# Fitting an antibody to the strands and loops of a KaiB family protein

How do you grip a surface that offers much charge and little grease? This site, on a circadian clock KaiB family protein from an Actinomycetota bacterium, mixes glutamates and arginines with strand backbone, loops and a few nonpolar patches. Burying polar groups costs them their water, so a binder has to supply partners in return.

Our binder is an antibody Fv, with VH and VL each numbered sequentially along the chain. All structures and binding outcomes here are computed, not measured. Each variant is compared with the parent, the best design up to that point.

Target: MNVGDEMATYSYRIYVVANRPSSRAALDNLRALCEASVPGDYELEVVDVLHQPDRAEVARIMVTPTVVKLAPLPRRRVIGDLSDRRLAAIALDLFGHEDEATRGGMR

Starting Fv: VH: QVQLVQSGAEVKKPGASVKVSCKASGYDIEYTWIHWVRQAPGQGLEWIGKIFAGNGVTHFNQKFEDRATLTVDRSTSTVYMELSSLRSEDTAVYYCAKLGGAESHYWGQGTTVTVSS VL: DIQMTQSPSSLSASVGDRVTITCRTSGNIHNLLAWYQQKPGKAPKLLIYNAAFLADAVPSRFSGSGSGTDYTLTISSLQPEDFATYYCQHFTRRSTTFGGGTKVEIK

## The VL loops and the target's strands

If we change F to L at position 53 and R to M at position 93, both in VL, is the result a stronger or weaker binder?

Prediction: Much weaker, so the parent stays. VL F53 has no steady contact to lose. VL R93, however, lies against target M7 and D41, forming a backbone hydrogen bond with the first and a salt bridge with the second. Methionine cannot supply that charge, which may matter, but the variant cannot be placed reliably and the edits come together.

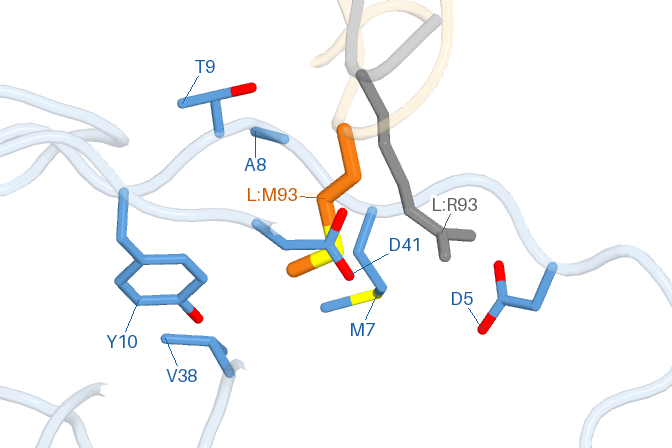
R to M at VL position 93 near target M7, A8 and D41, with the old side chain gray, the new one orange and target residues blue. Only one of the repeated predictions is pictured each time, with dashes for its possible hydrogen bonds; the text counts only contacts that most of the models share.

I'm worried that F to E at VL position 53 might wreck binding. Should I be?

Prediction: No, it seems to leave binding alone. The phenylalanine has no lasting partner, and the glutamate only grazes target L73. This CDR-L2 position appears peripheral enough to accept a charge. We stay with the parent.

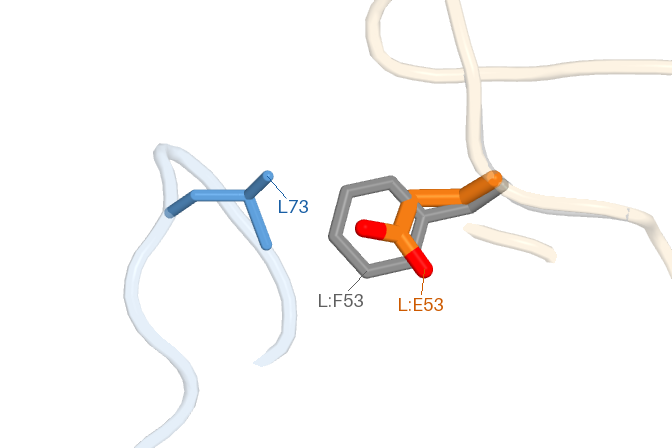
F to E at VL position 53 beside target L73, with the old binder laid onto the new pose.

Is the variant with Y to G at position 31 and S to L at position 104, both in VH, worth pursuing?

Prediction: No, it binds far worse, and we discard it. In the parent, VH Y31 rests against target R31 and L44 and pairs backbones with L44, while VH S104 hydrogen-bonds to target E45. Glycine gives up the packing surface, and leucine lacks the hydroxyl. With no dependable model of the complex, either loss could be responsible.

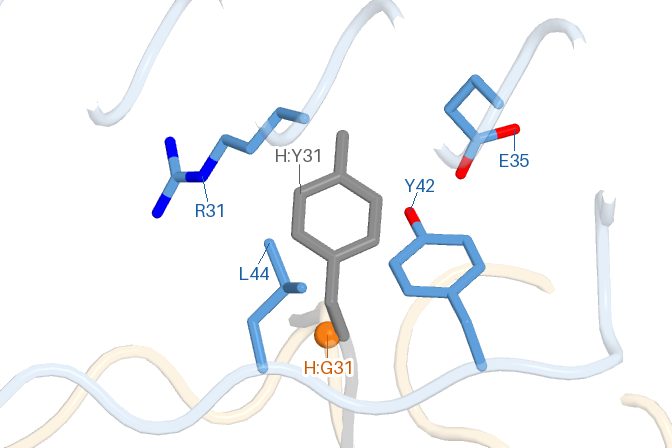
Y to G at VH position 31 near target R31 and L44, with the variant laid onto the earlier design's pose.

Would you keep or drop a variant with E to R at VH position 103 and Y to K at VL position 49?

Prediction: Drop it; binding suffers badly. VH E103 sits at the fringe of target R13, and VL Y49, a framework residue, hydrogen-bonds to target R75. Each edit puts a positive charge near an arginine. Repulsion is a reasonable guess, though no convincing bound arrangement emerges to confirm it.

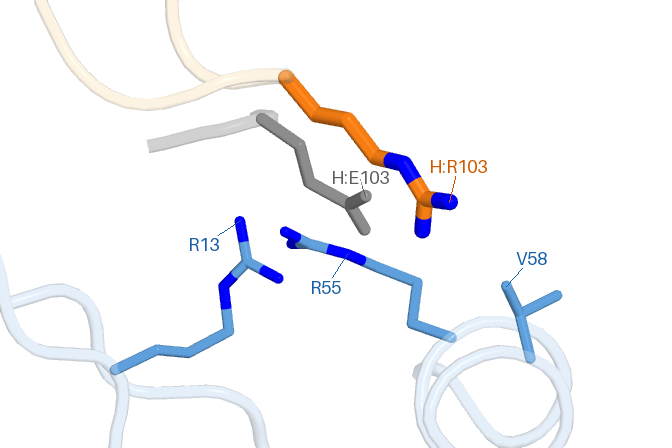
E to R at VH position 103 near target R13 and R55.

## The VH loops along the target's sheet

If we change V to K at VH position 57, is the result stronger or weaker?

Prediction: Neither; it is comparable, and the parent stands. The valine in CDR-H2 makes no consistent contact. Lysine reaches toward target G40 and D41 but only brushes them, forming no salt bridge despite the complementary charge.

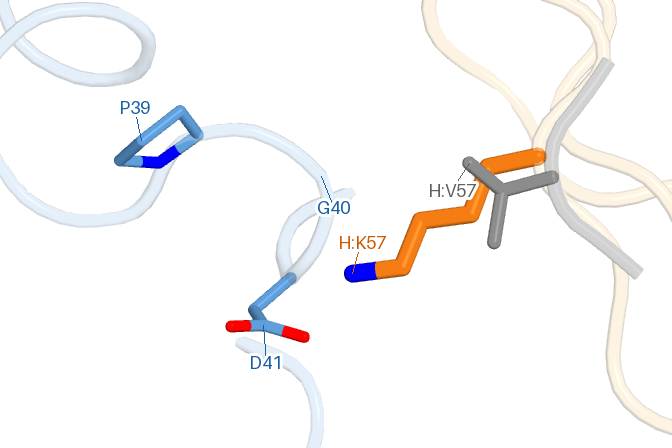
V to K at VH position 57 near target P39, G40 and D41.

Should I worry that Y to L at position 31 and W to S at position 33, both in VH, might wreck binding?

Prediction: No, they should enhance it, and this variant becomes the parent. VH L31 preserves the tyrosine's packing with target R31 and L44 and its backbone bond to L44. The bulky VH W33 only skims target T9, G40, Y42 and E43, whereas serine hydrogen-bonds to E43 through both backbone and side chain.

Nearby, VH E30 gains a salt bridge to target R31, VH F52 meets target G40, and the VH G101 backbone bonds to target S11. VL T92 loses touch with target E6. Smaller side chains may let the loops seat more closely, but the credit belongs to the pair.

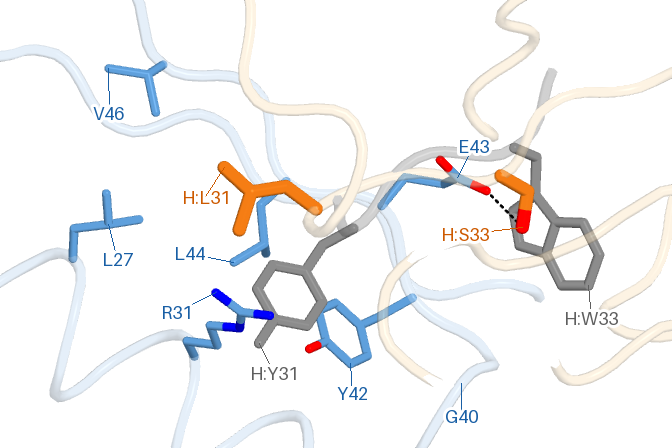
Y to L at VH position 31 and W to S at VH position 33, near target R31, Y42, E43 and L44.

Is A to G at VH position 102 worth pursuing?

Prediction: Yes, it binds better, and we carry it forward. The alanine sits against target L70, while glycine makes only glancing contact with target S11, L70 and A71. The contacts do not explain the gain. Glycine may allow CDR-H3 a more comfortable backbone conformation.

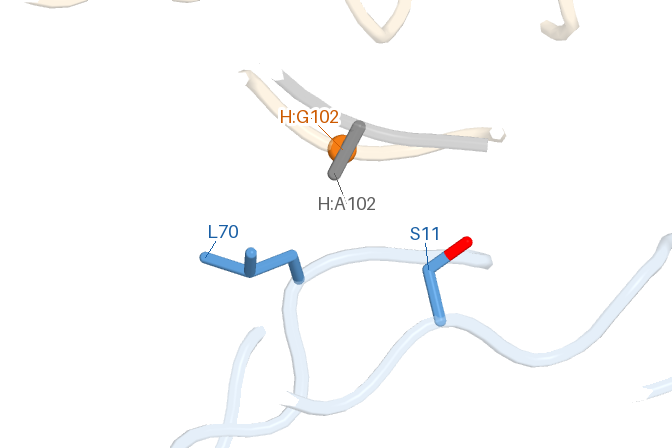
A to G at VH position 102 near target S11 and L70.

## CDR-H3 and the surrounding loops

Would you keep or drop K to S at VH position 50 combined with R to L at VL position 93?

Prediction: Drop it; binding falls sharply, and the complex no longer models reliably. VH K50 only grazes target T9. VL R93 in this parent hydrogen-bonds to the backbone of target D5, E6, M7 and A8 and forms a salt bridge with D41. Leucine can replace neither the arginine's charge nor its side-chain donors. Suspicion again falls on VL position 93, though the VH edit may contribute.

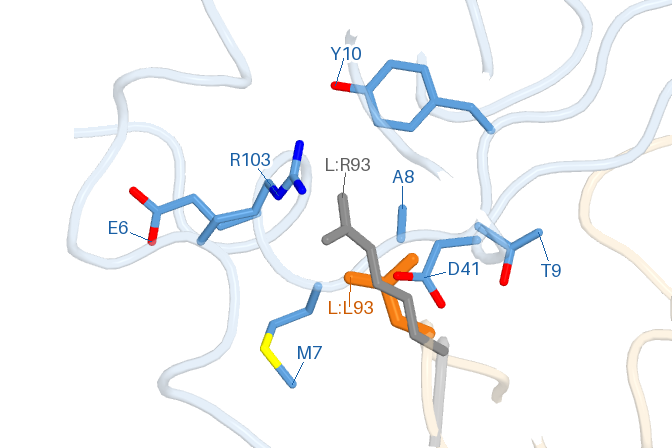
R to L at VL position 93 near target E6, M7, A8 and D41.

If we change G to N at VH position 101, is the binder stronger or weaker?

Prediction: Neither, so we retain the glycine. Its backbone bond to target S11 gives way to an asparagine bond with the backbone of target T9, and VH S33 loses its backbone bond to target E43. The position accepts a small neutral side chain, but the exchange seems to buy nothing.

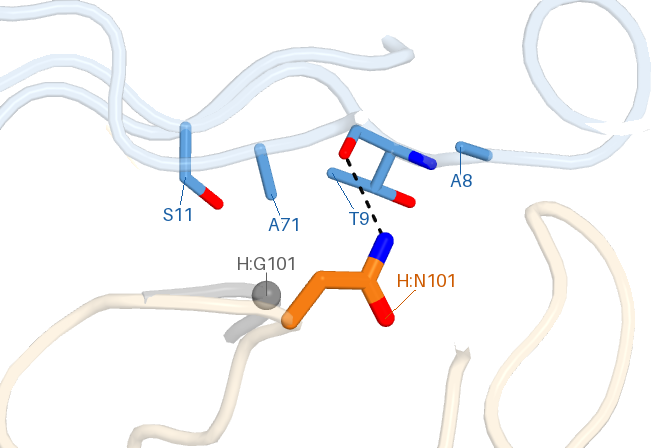
G to N at VH position 101 near target T9 and S11.

I'm worried about D to P at position 28 together with Y to M at position 106, both in VH. Should I be?

Prediction: Yes, binding worsens, and the parent stays. VH D28 is in light contact with target R31, and VH Y106 hydrogen-bonds to target E45. Neither replacement holds a steady contact. Losing the tyrosine hydroxyl could be the cost, but so could removing a negative charge near R31 or stiffening CDR-H1 with proline.

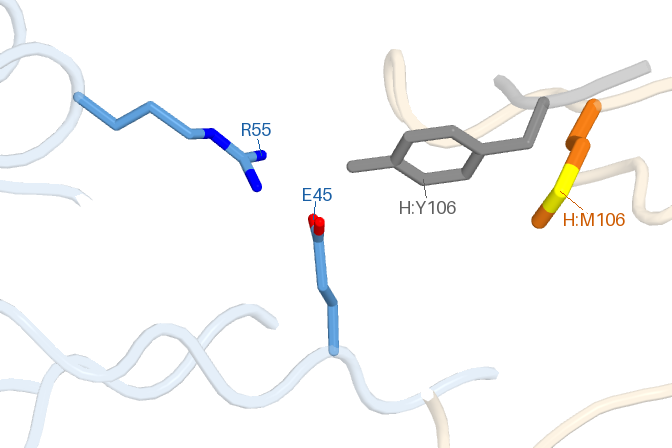
Y to M at VH position 106 near target E45 and R55.

Is the variant with T to Y at VH position 32 and N to W at VL position 50 worth pursuing?

Prediction: No, it binds much worse, and we set it aside. VH T32 nestles against target E43. VL N50 bonds to the backbone of target L70 and leans on L73. Large rings at these compact positions may cause crowding, but the variant's placement is too uncertain to show where.

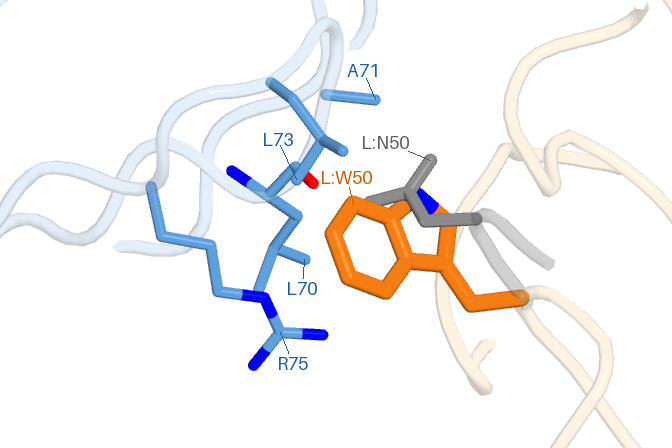
N to W at VL position 50 near target L70, L73 and R75.

Would you keep or drop G to M at VH position 100?

Prediction: Drop it; binding suffers. Glycine just reaches target S11 and E43, whereas methionine presses against S11, Y12, E43 and E45. Meanwhile, VL N50 loses its bond to target L70 and VL F53 loses its contact with target R75. The methionine probably covers polar groups it cannot satisfy and nudges VL out of place.

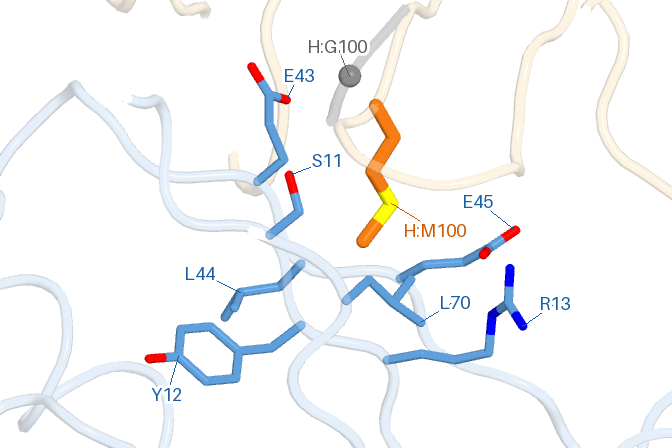
G to M at VH position 100 near target S11, Y12, E43 and E45.

## The target's loops and N-terminal tail

If we make F to E at VL position 53 in the current parent, is the result stronger or weaker?

Prediction: Neither, and the phenylalanine stays. The ring now lies against target L73 and R75. Glutamate keeps the L73 contact but forms no salt bridge with R75. The ring's extra contact apparently contributes little.

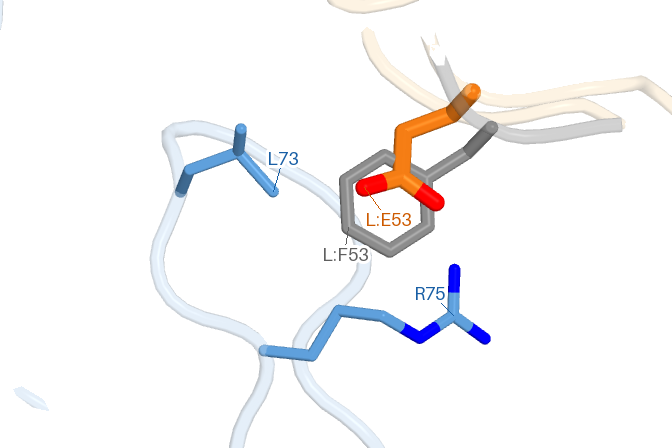
F to E at VL position 53 near target L73 and R75.

Might V to K at VH position 57, together with T to G at VL position 92, wreck binding?

Prediction: No, binding should improve, and both edits enter the parent. Where valine has no steady partner, VH K57 now forms a salt bridge with target D41, bonds to the P39 backbone and rests on G40. VL T92 lies against target M7, while glycine only brushes M7 and T9. VL I2 picks up target M7 and VL L32 picks up target P72, though VL R93 loses its bond to the target E6 backbone.

The lysine alone is neutral in the starting design. Its better fit here could come from the glycine or from the intervening VH edits.

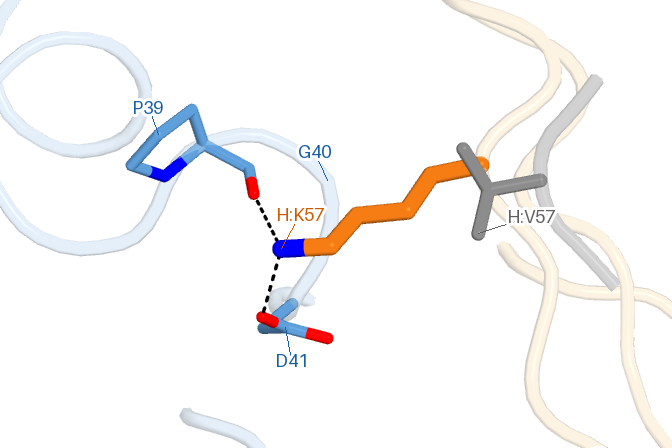
V to K at VH position 57 beside target P39, G40 and D41.

Is L to Y at position 31 with G to D at position 101, both in VH, worth pursuing?

Prediction: No, it binds far worse, so the parent stands. Tyrosine keeps the leucine's contacts with target R31 and L44. Aspartate trades the glycine's backbone bond to target S11 for a salt bridge with target R13 and contact with L70, but it also lands close to the negative target E45. VH S104 loses its bond to target R55, VL I2 loses target M7, and VL L32 loses target P72.

Since neutral asparagine is tolerated at VH position 101 in an earlier parent, charge repulsion is a plausible cause, although the aspartate is not tested alone.

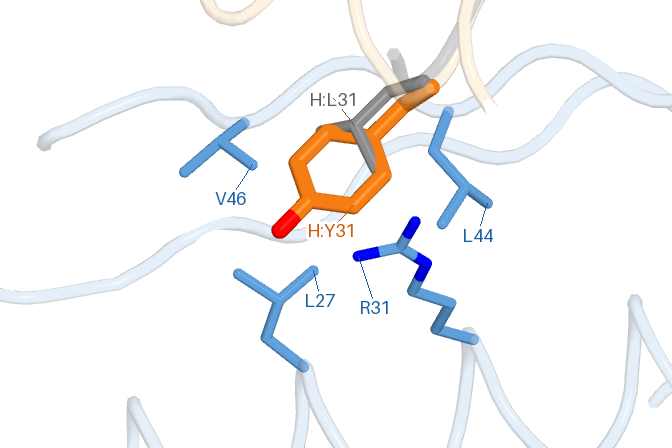
L to Y at VH position 31 near target R31 and L44.

With this parent, would you keep or drop F to E at VL position 53?

Prediction: Either way; binding doesn't shift, and we leave the parent as it is. The ring's packing with target L73 and R75 fades to a light touch, and VL I2 lets go of target M7. This edge of the interface again seems forgiving.

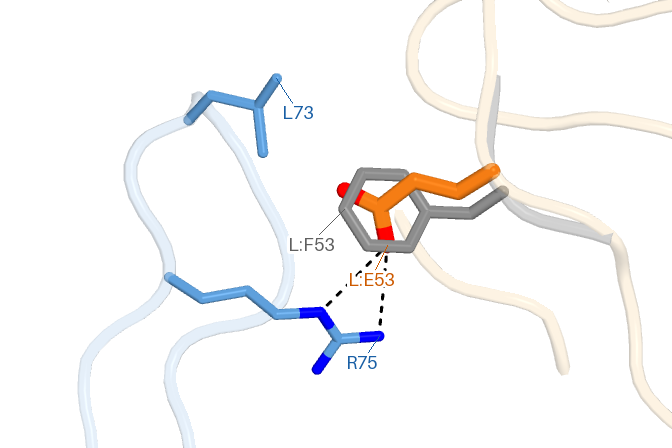
F to E at VL position 53 beside target L73 and R75.

If we change L to A at VL position 32, is the binder stronger or weaker?

Prediction: Stronger, and we adopt the edit. Leucine contacts target M7, A8 and P72, while alanine keeps only A8. The target's tail rearranges: VL H90 now lies against E6 and bonds to its backbone, VL I2 moves from M7 to E6, and VL R93 releases A8. The smaller side chain plausibly gives the tail room to settle against CDR-L3.

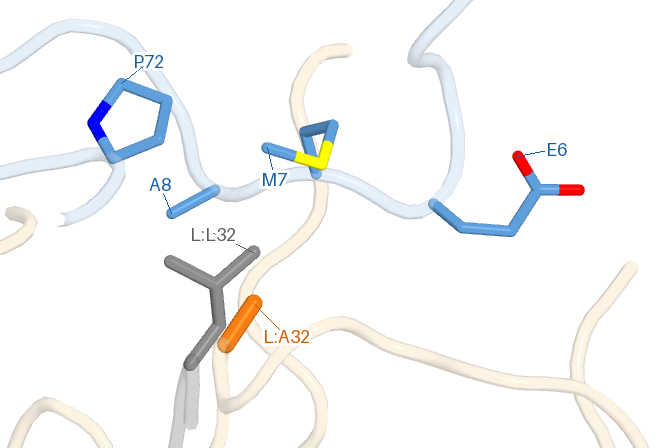
L to A at VL position 32 near target E6, M7, A8 and P72.

## The whole interface

That last variant is the best overall, with a confidently modelled interface and far better predicted binding than the start. In VH it carries Y to L at position 31, W to S at 33, V to K at 57 and A to G at 102. In VL it carries L to A at position 32 and T to G at 92.

Final Fv: VH: QVQLVQSGAEVKKPGASVKVSCKASGYDIELTSIHWVRQAPGQGLEWIGKIFAGNGKTHFNQKFEDRATLTVDRSTSTVYMELSSLRSEDTAVYYCAKLGGGESHYWGQGTTVTVSS VL: DIQMTQSPSSLSASVGDRVTITCRTSGNIHNALAWYQQKPGKAPKLLIYNAAFLADAVPSRFSGSGSGTDYTLTISSLQPEDFATYYCQHFGRRSTTFGGGTKVEIK

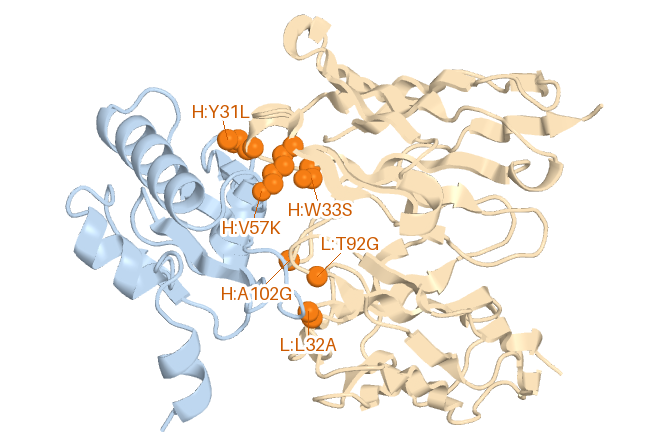
The final complex, with the target pale blue, the binder pale orange and side chains that differ from the start as orange spheres.

Along the target's strands, the predictions favor close backbone contact and compact side chains. VH L31 supplies nonpolar surface and pairs backbones with target L44, while VH T32 and S33 meet target E43. VH S104 offers a hydroxyl to target E45 and R55. Glycine suits VH positions 100 to 102.

Around that core, the models favor matched charges: VH E30 with target R31, VH E103 with target R13, and VH K57 and VL R94 with target D41. VL R93 holds the backbone of target M7 and lies against D41. Both variants replacing it fare badly, though each carries a second edit. Small residues at VL positions 32 and 92 accommodate the tail, and the neutral polar VL Y49 and N50 bond to target R75 and L70. VL position 53 tolerates either a ring or an acid.

The predictions argue against bulk at VH position 100 and, less directly, against large rings at the compact contacts, like charges side by side, and removing the hydroxyls that serve target E45. They favor a binder that leaves this target room to come close and gives its polar groups partners.